Antibody Fv variants against a SPOR domain-containing protein

The target sequence, from a SPOR domain-containing protein of Bacillota: MWTAIYMVEGAEAAKELGEKLKAEGFLVKVKPFAKEGDNIVYKILVPEFEADDAQTVLIDLGLGY

The starting binder, an antibody Fv: VH: QVQLVQSGAEVKKPGASVKVSCKAFGYTFIYNDIHWVRQAPGQGLEWVGWIDPLDGDTNYAQKFQGRVTMTRDTSISTAYMELSRLRSDDTAVYYCARDNEYHSRQDIWGQGTMVTVSS VL: DIQMTQSPSSVSASVGDRVTIACRASESISNRLNWYQQRPGKAPQLLIYAASNLESGVPSRFSGSGSGTDFTLTINSLQPEDFATYYCQQVSRDPATFGGGTKLEIK

Modelled complex:
């Protein structure tokens, strides 16, 4: 079961964040979510059972709320 | 607007296979996983598996591993579930459902396809 | 696999009543629990996701609570259209198992 934990505009930014989360030990998928004009918004997905831990890492990276 | 439309009812003999289709309307098909859930007459809901239409990735409940195959055709926004070596306890309504991957949940369901396996 | 136990298996109630349905997971699932309503002969419909979030278009008389292993669906001021079977579903881990269902009969 995969769940989205973050939305990122742009393929390069999405790939970079995905690699950061993989470096923290998460399984990651990066999938398109929406097209905003010429830009594609991507969703960053992790397994549902890891989602809370992954969101904690996002907060530590300054991307969380 | 957003809906999933499934193929019609099927009657099969034990040992045969069935392939149920699920066509998506009103949203971009490759953006959401499709889940398959079945319900035997008078029984509860049983999760079968999911397919990611973007890349064709799948995961199946262990009970169906080796008998179920989920595929899709992105050119016609259609998901498929094939179940082989049918037996009478495979008699059920088979549902497809769209997964909303933000807080995983099945938010849109097809109307169901009755598959009857008669001995 | 995570086992989901629903109780009661059935309940009879009158219009205007408050009904509470319980769901228990065999291990912690955090808040990864959905509730569905299924009317006779129809597909399930999503009511509640992430234990307590009301799906768009669902009447506010439905509410969900719980975390970890113990979860509750509450229907306030029961209406005739609430005659249905209710299922919880865990979505923490594959397979995304359902509870056995609770059949709600209106008196």
């Amino acid at each position: 079961m995969w769940t989205a934990i973050y939305m990122v505009e742009g393929a390069e930014a999405a790939k970079e964040l995905g690699e950061k989360l993989k470096a923290e030990g998460f399984l990651v998928k990066v999938k398109p979510f929406a097209k905003e004009g010429d830009n594609i918004v991507y969703k960053i997905l992790v397994p549902e059972f890891e989602a809370d831990d992954a969101q904690t890492v996002l907060i530590d990276l300054g991307l969380g709320y | 607007q957003v809906q999933l439309v499934q193929s019609g009812a099927e009657v099969k003999k034990p040992g045969a296979s069935v392939k149920v289709s699920c066509k998506a309307f009103g949203y971009t098909f490759i953006y959401n996983d499709i889940h398959w859930v079945r319900q035997a007459p008078g029984q509860g809901l049983e999760w079968v598996g999911w397919i990611d239409p973007l890349d064709g990735d799948t995961n199946y409940a262990q009970k169906f591993q080796g008998r179920v195959t989920m595929t899709r055709d992105t050119s016609i926004s259609t998901a498929y579930m094939e179940l082989s070596r049918l037996r009478s306890d495979d008699t059920a309504v088979y549902y497809c459902a769209r997964d909303n991957e933000y807080h995983s949940r099945q938010d849109i369901w097809g109307q169901g396809t009755m598959v009857t396996v008669s001995s | 696999d995570i086992q989901m136990t629903q109780s009661p298996s059935s309940v009879s109630a009158s219009v205007g009543d408050r009904v509470t349905i319980a769901c228990r997971a065999s291990e912690s699932i955090s808040n990864r629990l959905n509730w569905y309503q299924q009317r006779p002969g129809k597909a399930p419909q999503l009511l509640i996701y992430a234990a307590s979030n009301l799906e768009s278009g669902v009447p506010s008389r439905f509410s969900g609570s719980g975390s970890g292993t113990d979860f509750t669906l509450t229907i306030n001021s029961l209406q005739p259209e609430d005659f249905a079977t209710y299922y919880c579903q865990q979505v923490s881990r594959d397979p995304a198992t359902f509870g056995g269902g609770t059949k709600l009969e209106i008196k």

The site ran from the target's N-terminal Met1 and Trp2 across a set of strands bearing Lys29, Lys31, Phe33 and Lys43, and took in a helical stretch with Glu48, Phe49 and Asp52. VH faced the strands, VL faced the helix, and both met at Met1. Binder residues are marked VH or VL and numbered sequentially along each chain; unmarked residues are the target's. Every structure and outcome here came from computational prediction of the interface, and none was measured.

The first step swapped VH serine 104, in CDR-H3, to tyrosine, and was predicted to weaken binding greatly relative to the start. The serine had rested against Met1, whereas the variant could not be placed reliably on the target. A phenol ring may have needed more room than there was.

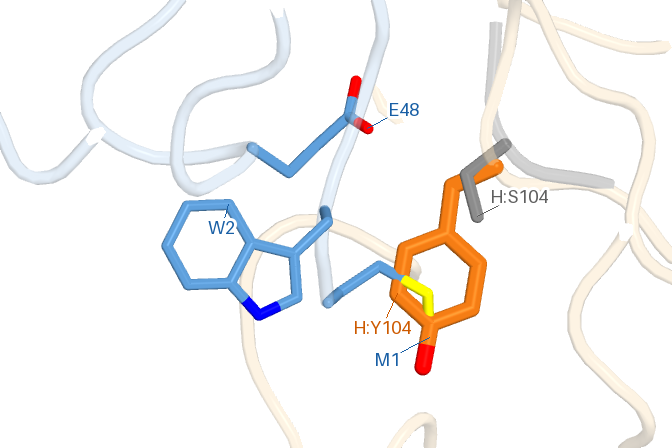
VH serine 104 to tyrosine, overlaid on the earlier pose near Met1, Trp2 and Glu48, with the old side chain gray, the new one orange and target residues blue. Each close-up shows one of several predicted models, with close polar atoms joined by dashes; the description keeps to bonds found in a majority of the models.

Swapping VH serine 104 to isoleucine was also computed to be strongly unfavorable. Again no dependable binding mode emerged. Isoleucine is smaller than tyrosine but branches close to the backbone, so even moderate bulk seemed unwelcome beside Met1.

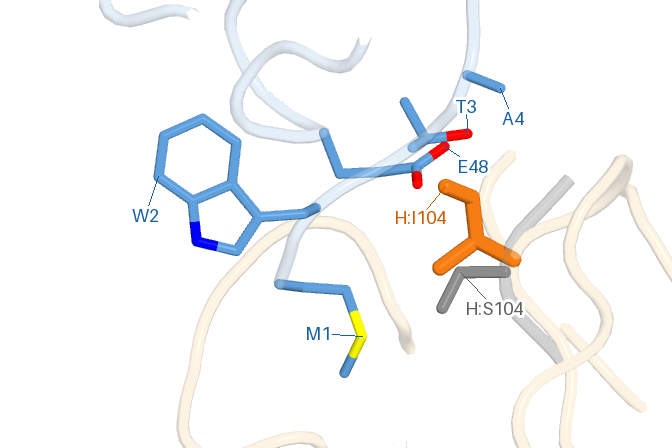
VH serine 104 to isoleucine, overlaid on the earlier pose near Met1, Trp2, Thr3, Ala4 and Glu48.

With VH glutamate 101 changed to leucine, the binder was expected to grip more loosely than the start. This CDR-H3 glutamate had formed salt bridges with Lys31 and Lys43, leaned on Leu45, and hydrogen-bonded through its backbone to Thr3 and Ala4. The variant's placement was uncertain, but leucine cannot pair with either lysine, a likely reason for the loss.

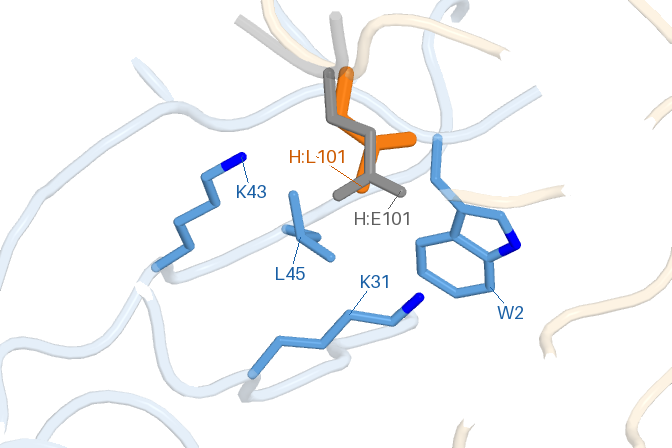
VH glutamate 101 to leucine, with Trp2, Lys31, Lys43 and Leu45.

Changing VH aspartate 57 to tyrosine, in CDR-H2, weakened predicted binding. The aspartate had made a salt bridge with Lys29, and the variant gave no trustworthy arrangement. A neutral ring was presumably a poor substitute for that negative charge.

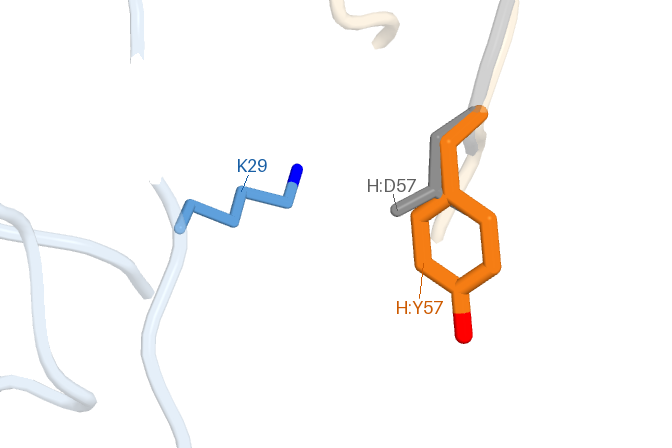
VH aspartate 57 to tyrosine, overlaid on the earlier pose near Lys29.

The swap of VL arginine 32 to lysine, in CDR-L1, was modelled as highly unfavorable. Arginine had lain against Glu48 and formed salt bridges with both Glu48 and Asp52; with lysine, the binder's position was unresolved. Since the charge was unchanged, arginine's reach and broad guanidinium group probably mattered for engaging both acids.

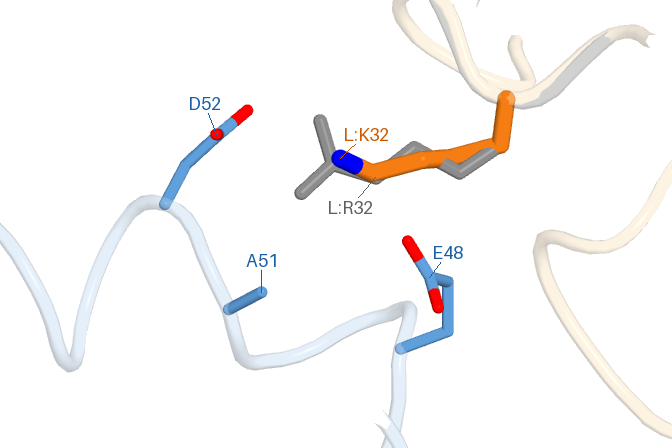
VL arginine 32 to lysine, overlaid on the earlier pose near Glu48, Ala51 and Asp52.

Once VH aspartate 52 was changed to proline, the predicted grip was far looser. From CDR-H2, the aspartate had paired with both Lys29 and Lys31. No convincing complex emerged with proline, which removes the charge and may also have distorted the loop.

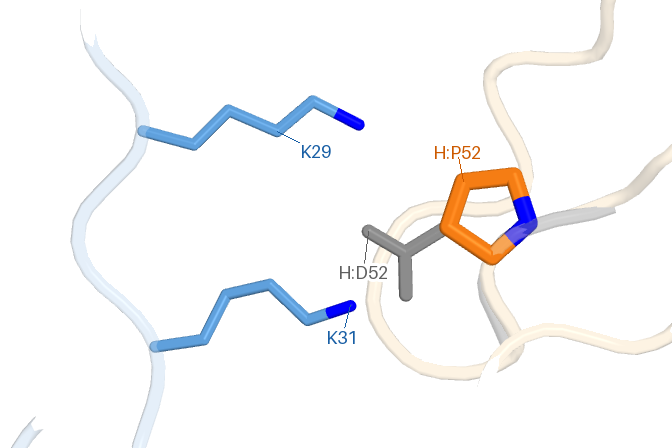
VH aspartate 52 to proline, overlaid on the earlier pose near Lys29 and Lys31.

Swapping VH glutamate 101 to aspartate left predicted binding about as it was. The shorter acid lost the salt bridge to Lys31 but kept the one to Lys43, both backbone hydrogen bonds and the contact with Leu45. Set beside the leucine result, this suggested that charge mattered more than length. The glutamate stayed.

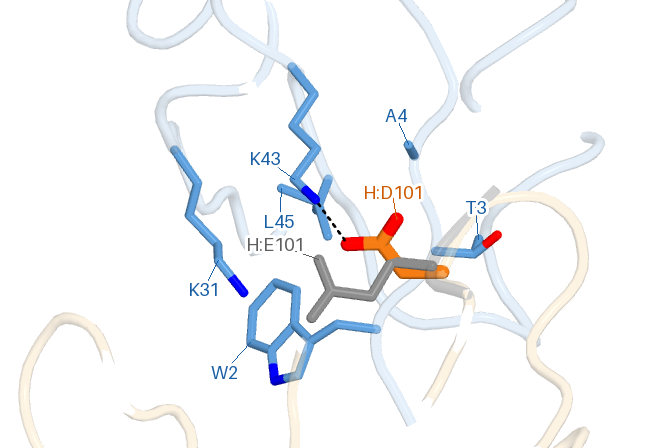
VH glutamate 101 to aspartate, with Trp2, Thr3, Ala4, Lys31, Lys43 and Leu45.

Changing VL valine 91 to isoleucine, in CDR-L3, was computed to be neutral. Both side chains sat against Met1, and isoleucine also reached Glu48. An extra methylene beside a charged residue apparently offered little, and the swap was not kept.

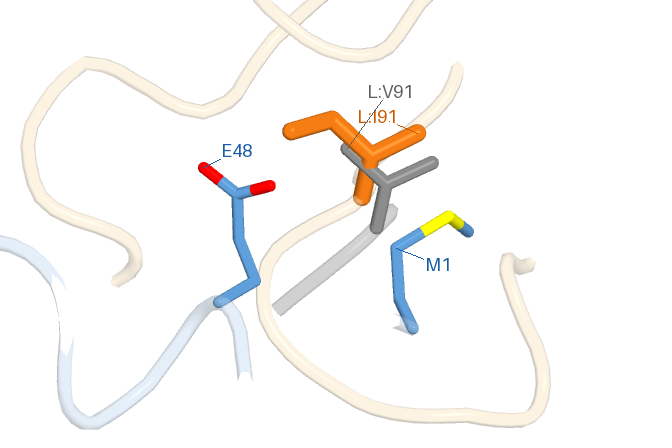
VL valine 91 to isoleucine, with Met1 and Glu48.

With VH histidine 103 swapped to asparagine, in CDR-H3, the binder was expected to hold less tightly. The histidine had only grazed Thr3, and the variant could not be positioned with confidence, so the contacts did not explain the loss. The start remained the best design so far.

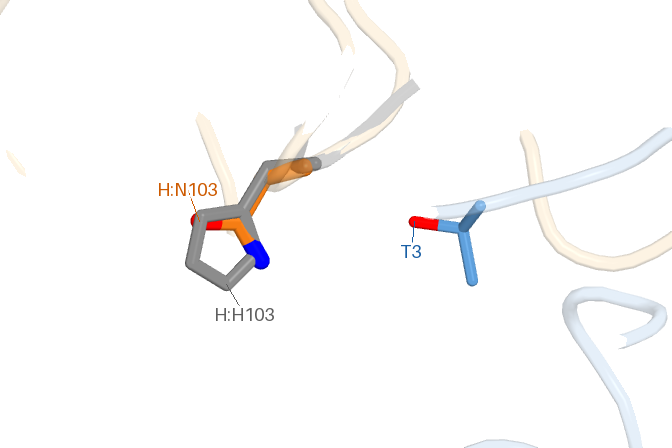
VH histidine 103 to asparagine, with Thr3.

The next step, VL serine 92 to tyrosine in CDR-L3, strengthened predicted binding. The serine had shared a backbone-to-backbone hydrogen bond with Phe49. Tyrosine preserved that bond and also packed against Phe49, plausibly covering aromatic surface that serine was too small to bury. This variant became the best design so far.

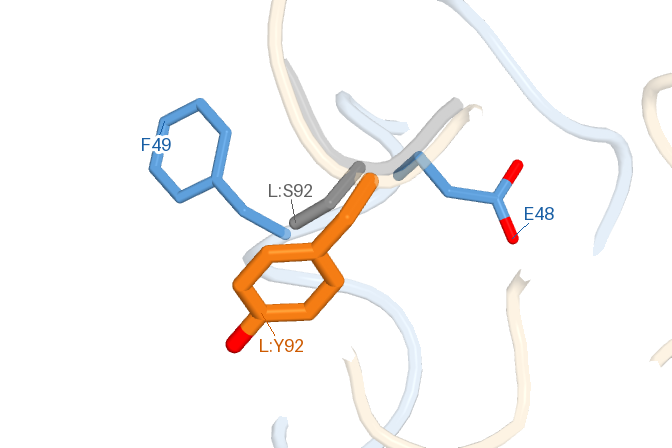
VL serine 92 to tyrosine, with Glu48 and Phe49.

On that background, VH serine 104 to phenylalanine was predicted to be unfavorable. In the best design so far, the serine touched Met1 and hydrogen-bonded to Glu48 and the Trp2 backbone. With phenylalanine the binder sat differently, and the new residue met Met1, Trp2, Pro47 and Phe49. That packing apparently did not repay the lost hydrogen bonds and altered fit.

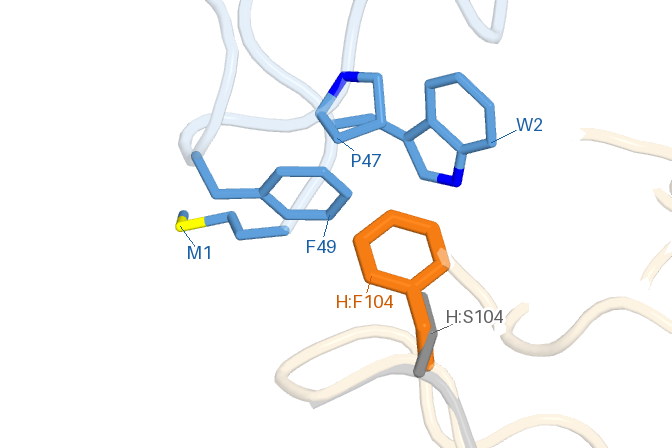
VH serine 104 to phenylalanine, with the earlier binder overlaid on the variant's pose near Met1, Trp2, Pro47 and Phe49.

Once VH tyrosine 102 was changed to phenylalanine, in CDR-H3, the modelled grip was tighter than that of the best design so far. Tyrosine had packed only against Met7, while phenylalanine also contacted Ala4, Phe33 and Lys43. Removing the hydroxyl probably let the ring settle into this largely nonpolar patch. The swap was carried forward alongside VL Tyr92.

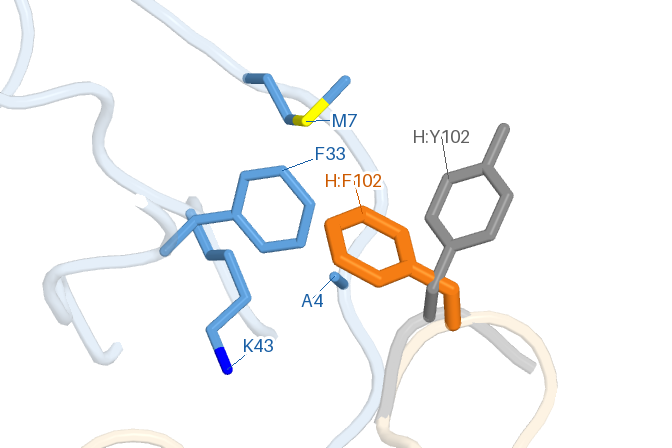
VH tyrosine 102 to phenylalanine, with Ala4, Met7, Phe33 and Lys43.

Swapping VH phenylalanine 102 to methionine left computed binding roughly unchanged. Methionine kept only the contact with Met7, so the breadth of packing did not explain the result. Since tyrosine had fared worse than phenylalanine and methionine had not, a nonpolar side chain may have mattered more than a ring. Phenylalanine was retained.

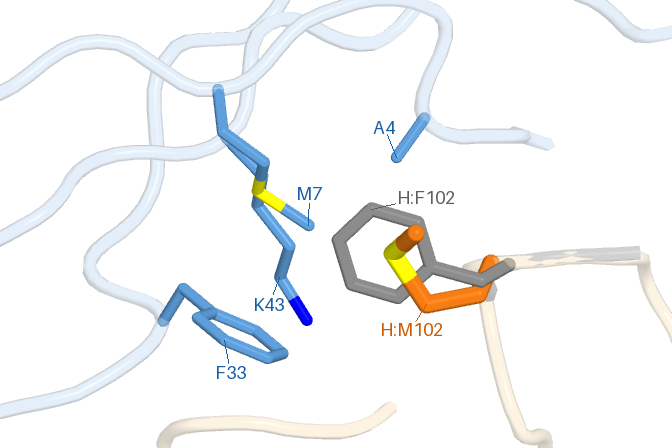
VH phenylalanine 102 to methionine, with Ala4, Met7, Phe33 and Lys43.

VH serine 104 to phenylalanine, now tried with VH Phe102 present, was again unfavorable in the prediction. The serine's contact with Met1 and hydrogen bond to Glu48 disappeared, and the binder adopted another pose, with the new ring against Lys35, Ile40 and Tyr42. This fitted the idea that the original arrangement had no space for a large residue here.

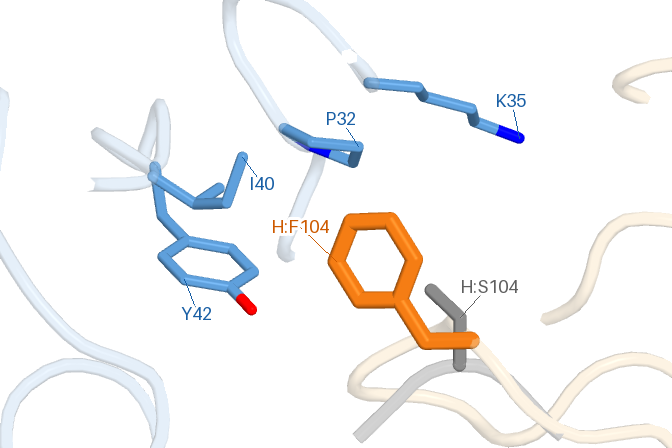
VH serine 104 to phenylalanine, with the earlier binder overlaid on the variant's pose near Pro32, Lys35, Ile40 and Tyr42.

With VH aspartate 99 changed to glutamine, in CDR-H3, the binder was expected to grip more tightly. Aspartate had scarcely reached Met1 and Trp2. Glutamine lay against Met1 and hydrogen-bonded to the Trp2 backbone, while VH Ser104 gained a hydrogen bond to Thr3. The longer side chain, whose amide can both donate and accept hydrogen bonds, likely closed a gap. This swap joined the best design so far.

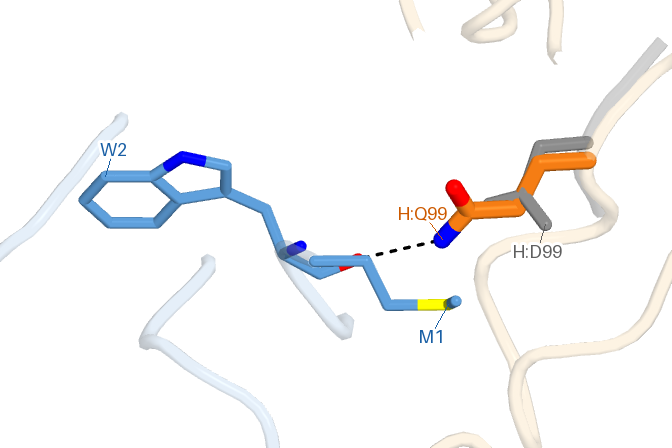
VH aspartate 99 to glutamine, with Met1 and Trp2.

Repeating VH glutamate 101 to aspartate on this design made little difference to predicted binding. As before, the Lys31 salt bridge went, while the Lys43 bridge, the backbone bonds and the Leu45 contact remained. Lys31 had other partners in VH Asp33 and VH Asp52, which may have made the loss tolerable. Glutamate was again kept.

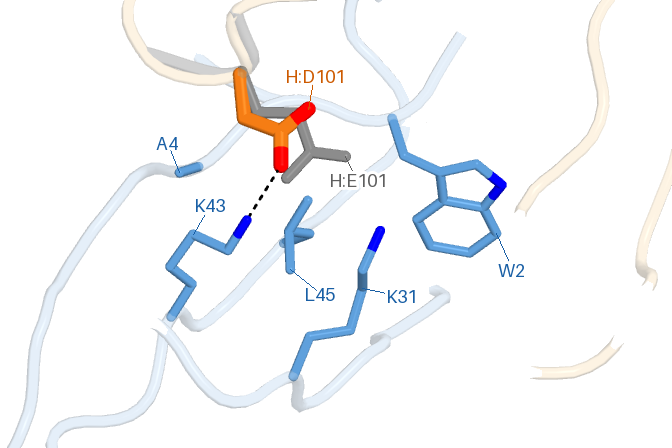
VH glutamate 101 to aspartate, with Trp2, Ala4, Lys31, Lys43 and Leu45.

The swap of VL arginine 32 to tyrosine was computed to be very unfavorable. Tyrosine still touched Glu48, but the salt bridges to Glu48 and Asp52 were gone. Across the interface, VH Gln99 lost its hold on Met1 and Trp2, and VH Ser104 lost its bond to Thr3. The arginine thus seemed to help seat both chains.

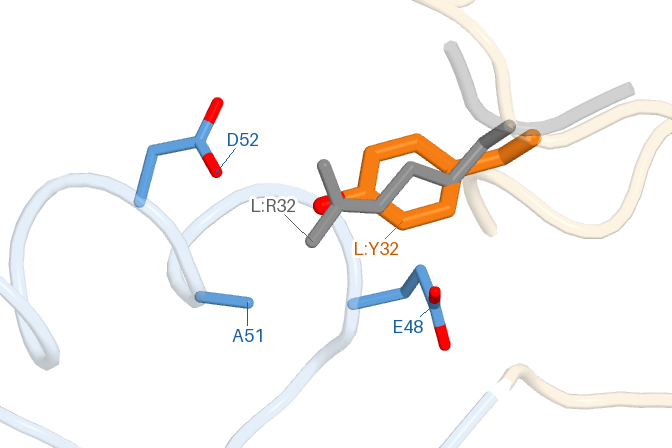
VL arginine 32 to tyrosine, with Glu48, Ala51 and Asp52.

Once VH aspartate 57 was swapped to arginine, the predicted grip was looser than that of the best design so far. The Lys29 salt bridge vanished, arginine found no lasting partner, and VH Gln99 lost its hydrogen bond to Trp2. Repulsion from Lys29 may have contributed, but neutral tyrosine had also done poorly, so the missing acid was the simpler explanation.

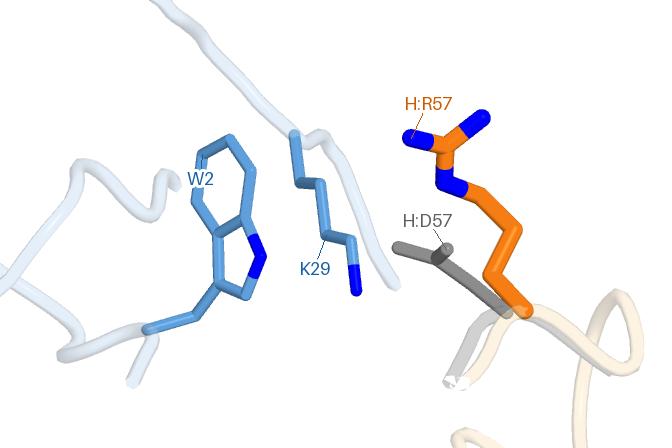
VH aspartate 57 to arginine, with Trp2 and Lys29.

The best design overall combined VL serine 92 to tyrosine, VH tyrosine 102 to phenylalanine and VH aspartate 99 to glutamine. It was predicted to bind far better than the start, with a confidently modelled interface.

Its sequence: VH: QVQLVQSGAEVKKPGASVKVSCKAFGYTFIYNDIHWVRQAPGQGLEWVGWIDPLDGDTNYAQKFQGRVTMTRDTSISTAYMELSRLRSDDTAVYYCARQNEFHSRQDIWGQGTMVTVSS VL: DIQMTQSPSSVSASVGDRVTIACRASESISNRLNWYQQRPGKAPQLLIYAASNLESGVPSRFSGSGSGTDFTLTINSLQPEDFATYYCQQVYRDPATFGGGTKLEIK

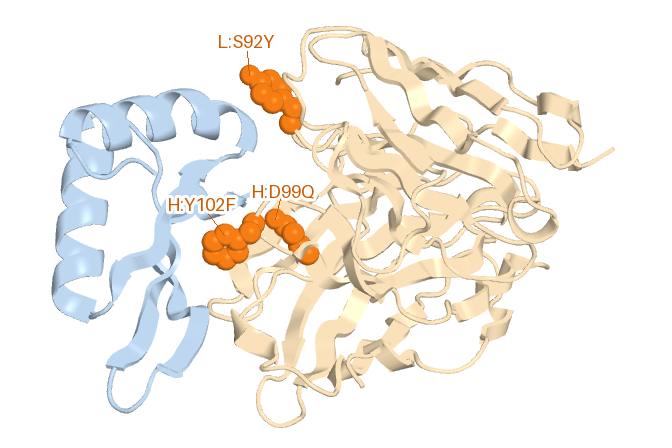
The whole final complex, with the target pale blue, the binder pale orange and the side chains that differ from the start as orange spheres.

Against this target, the predictions favored matching two oppositely charged patches. Lys29, Lys31 and Lys43 called for acids at VH 52, 57 and 101, with either glutamate or aspartate serving at VH 101. Glu48 and Asp52 called for arginine at VL 32. Around those anchors, the models preferred tyrosine at VL 92 against Phe49, a nonpolar phenylalanine or methionine at VH 102 against Met7, and glutamine at VH 99 reaching Met1 and the Trp2 backbone. Beside Met1, they accepted valine or isoleucine at VL 91 and favored the small, polar serine at VH 104. They disfavored adding bulk at VH 104, removing or reversing the acidic charges, replacing VL Arg32 even with lysine, and exchanging VH His103 for asparagine.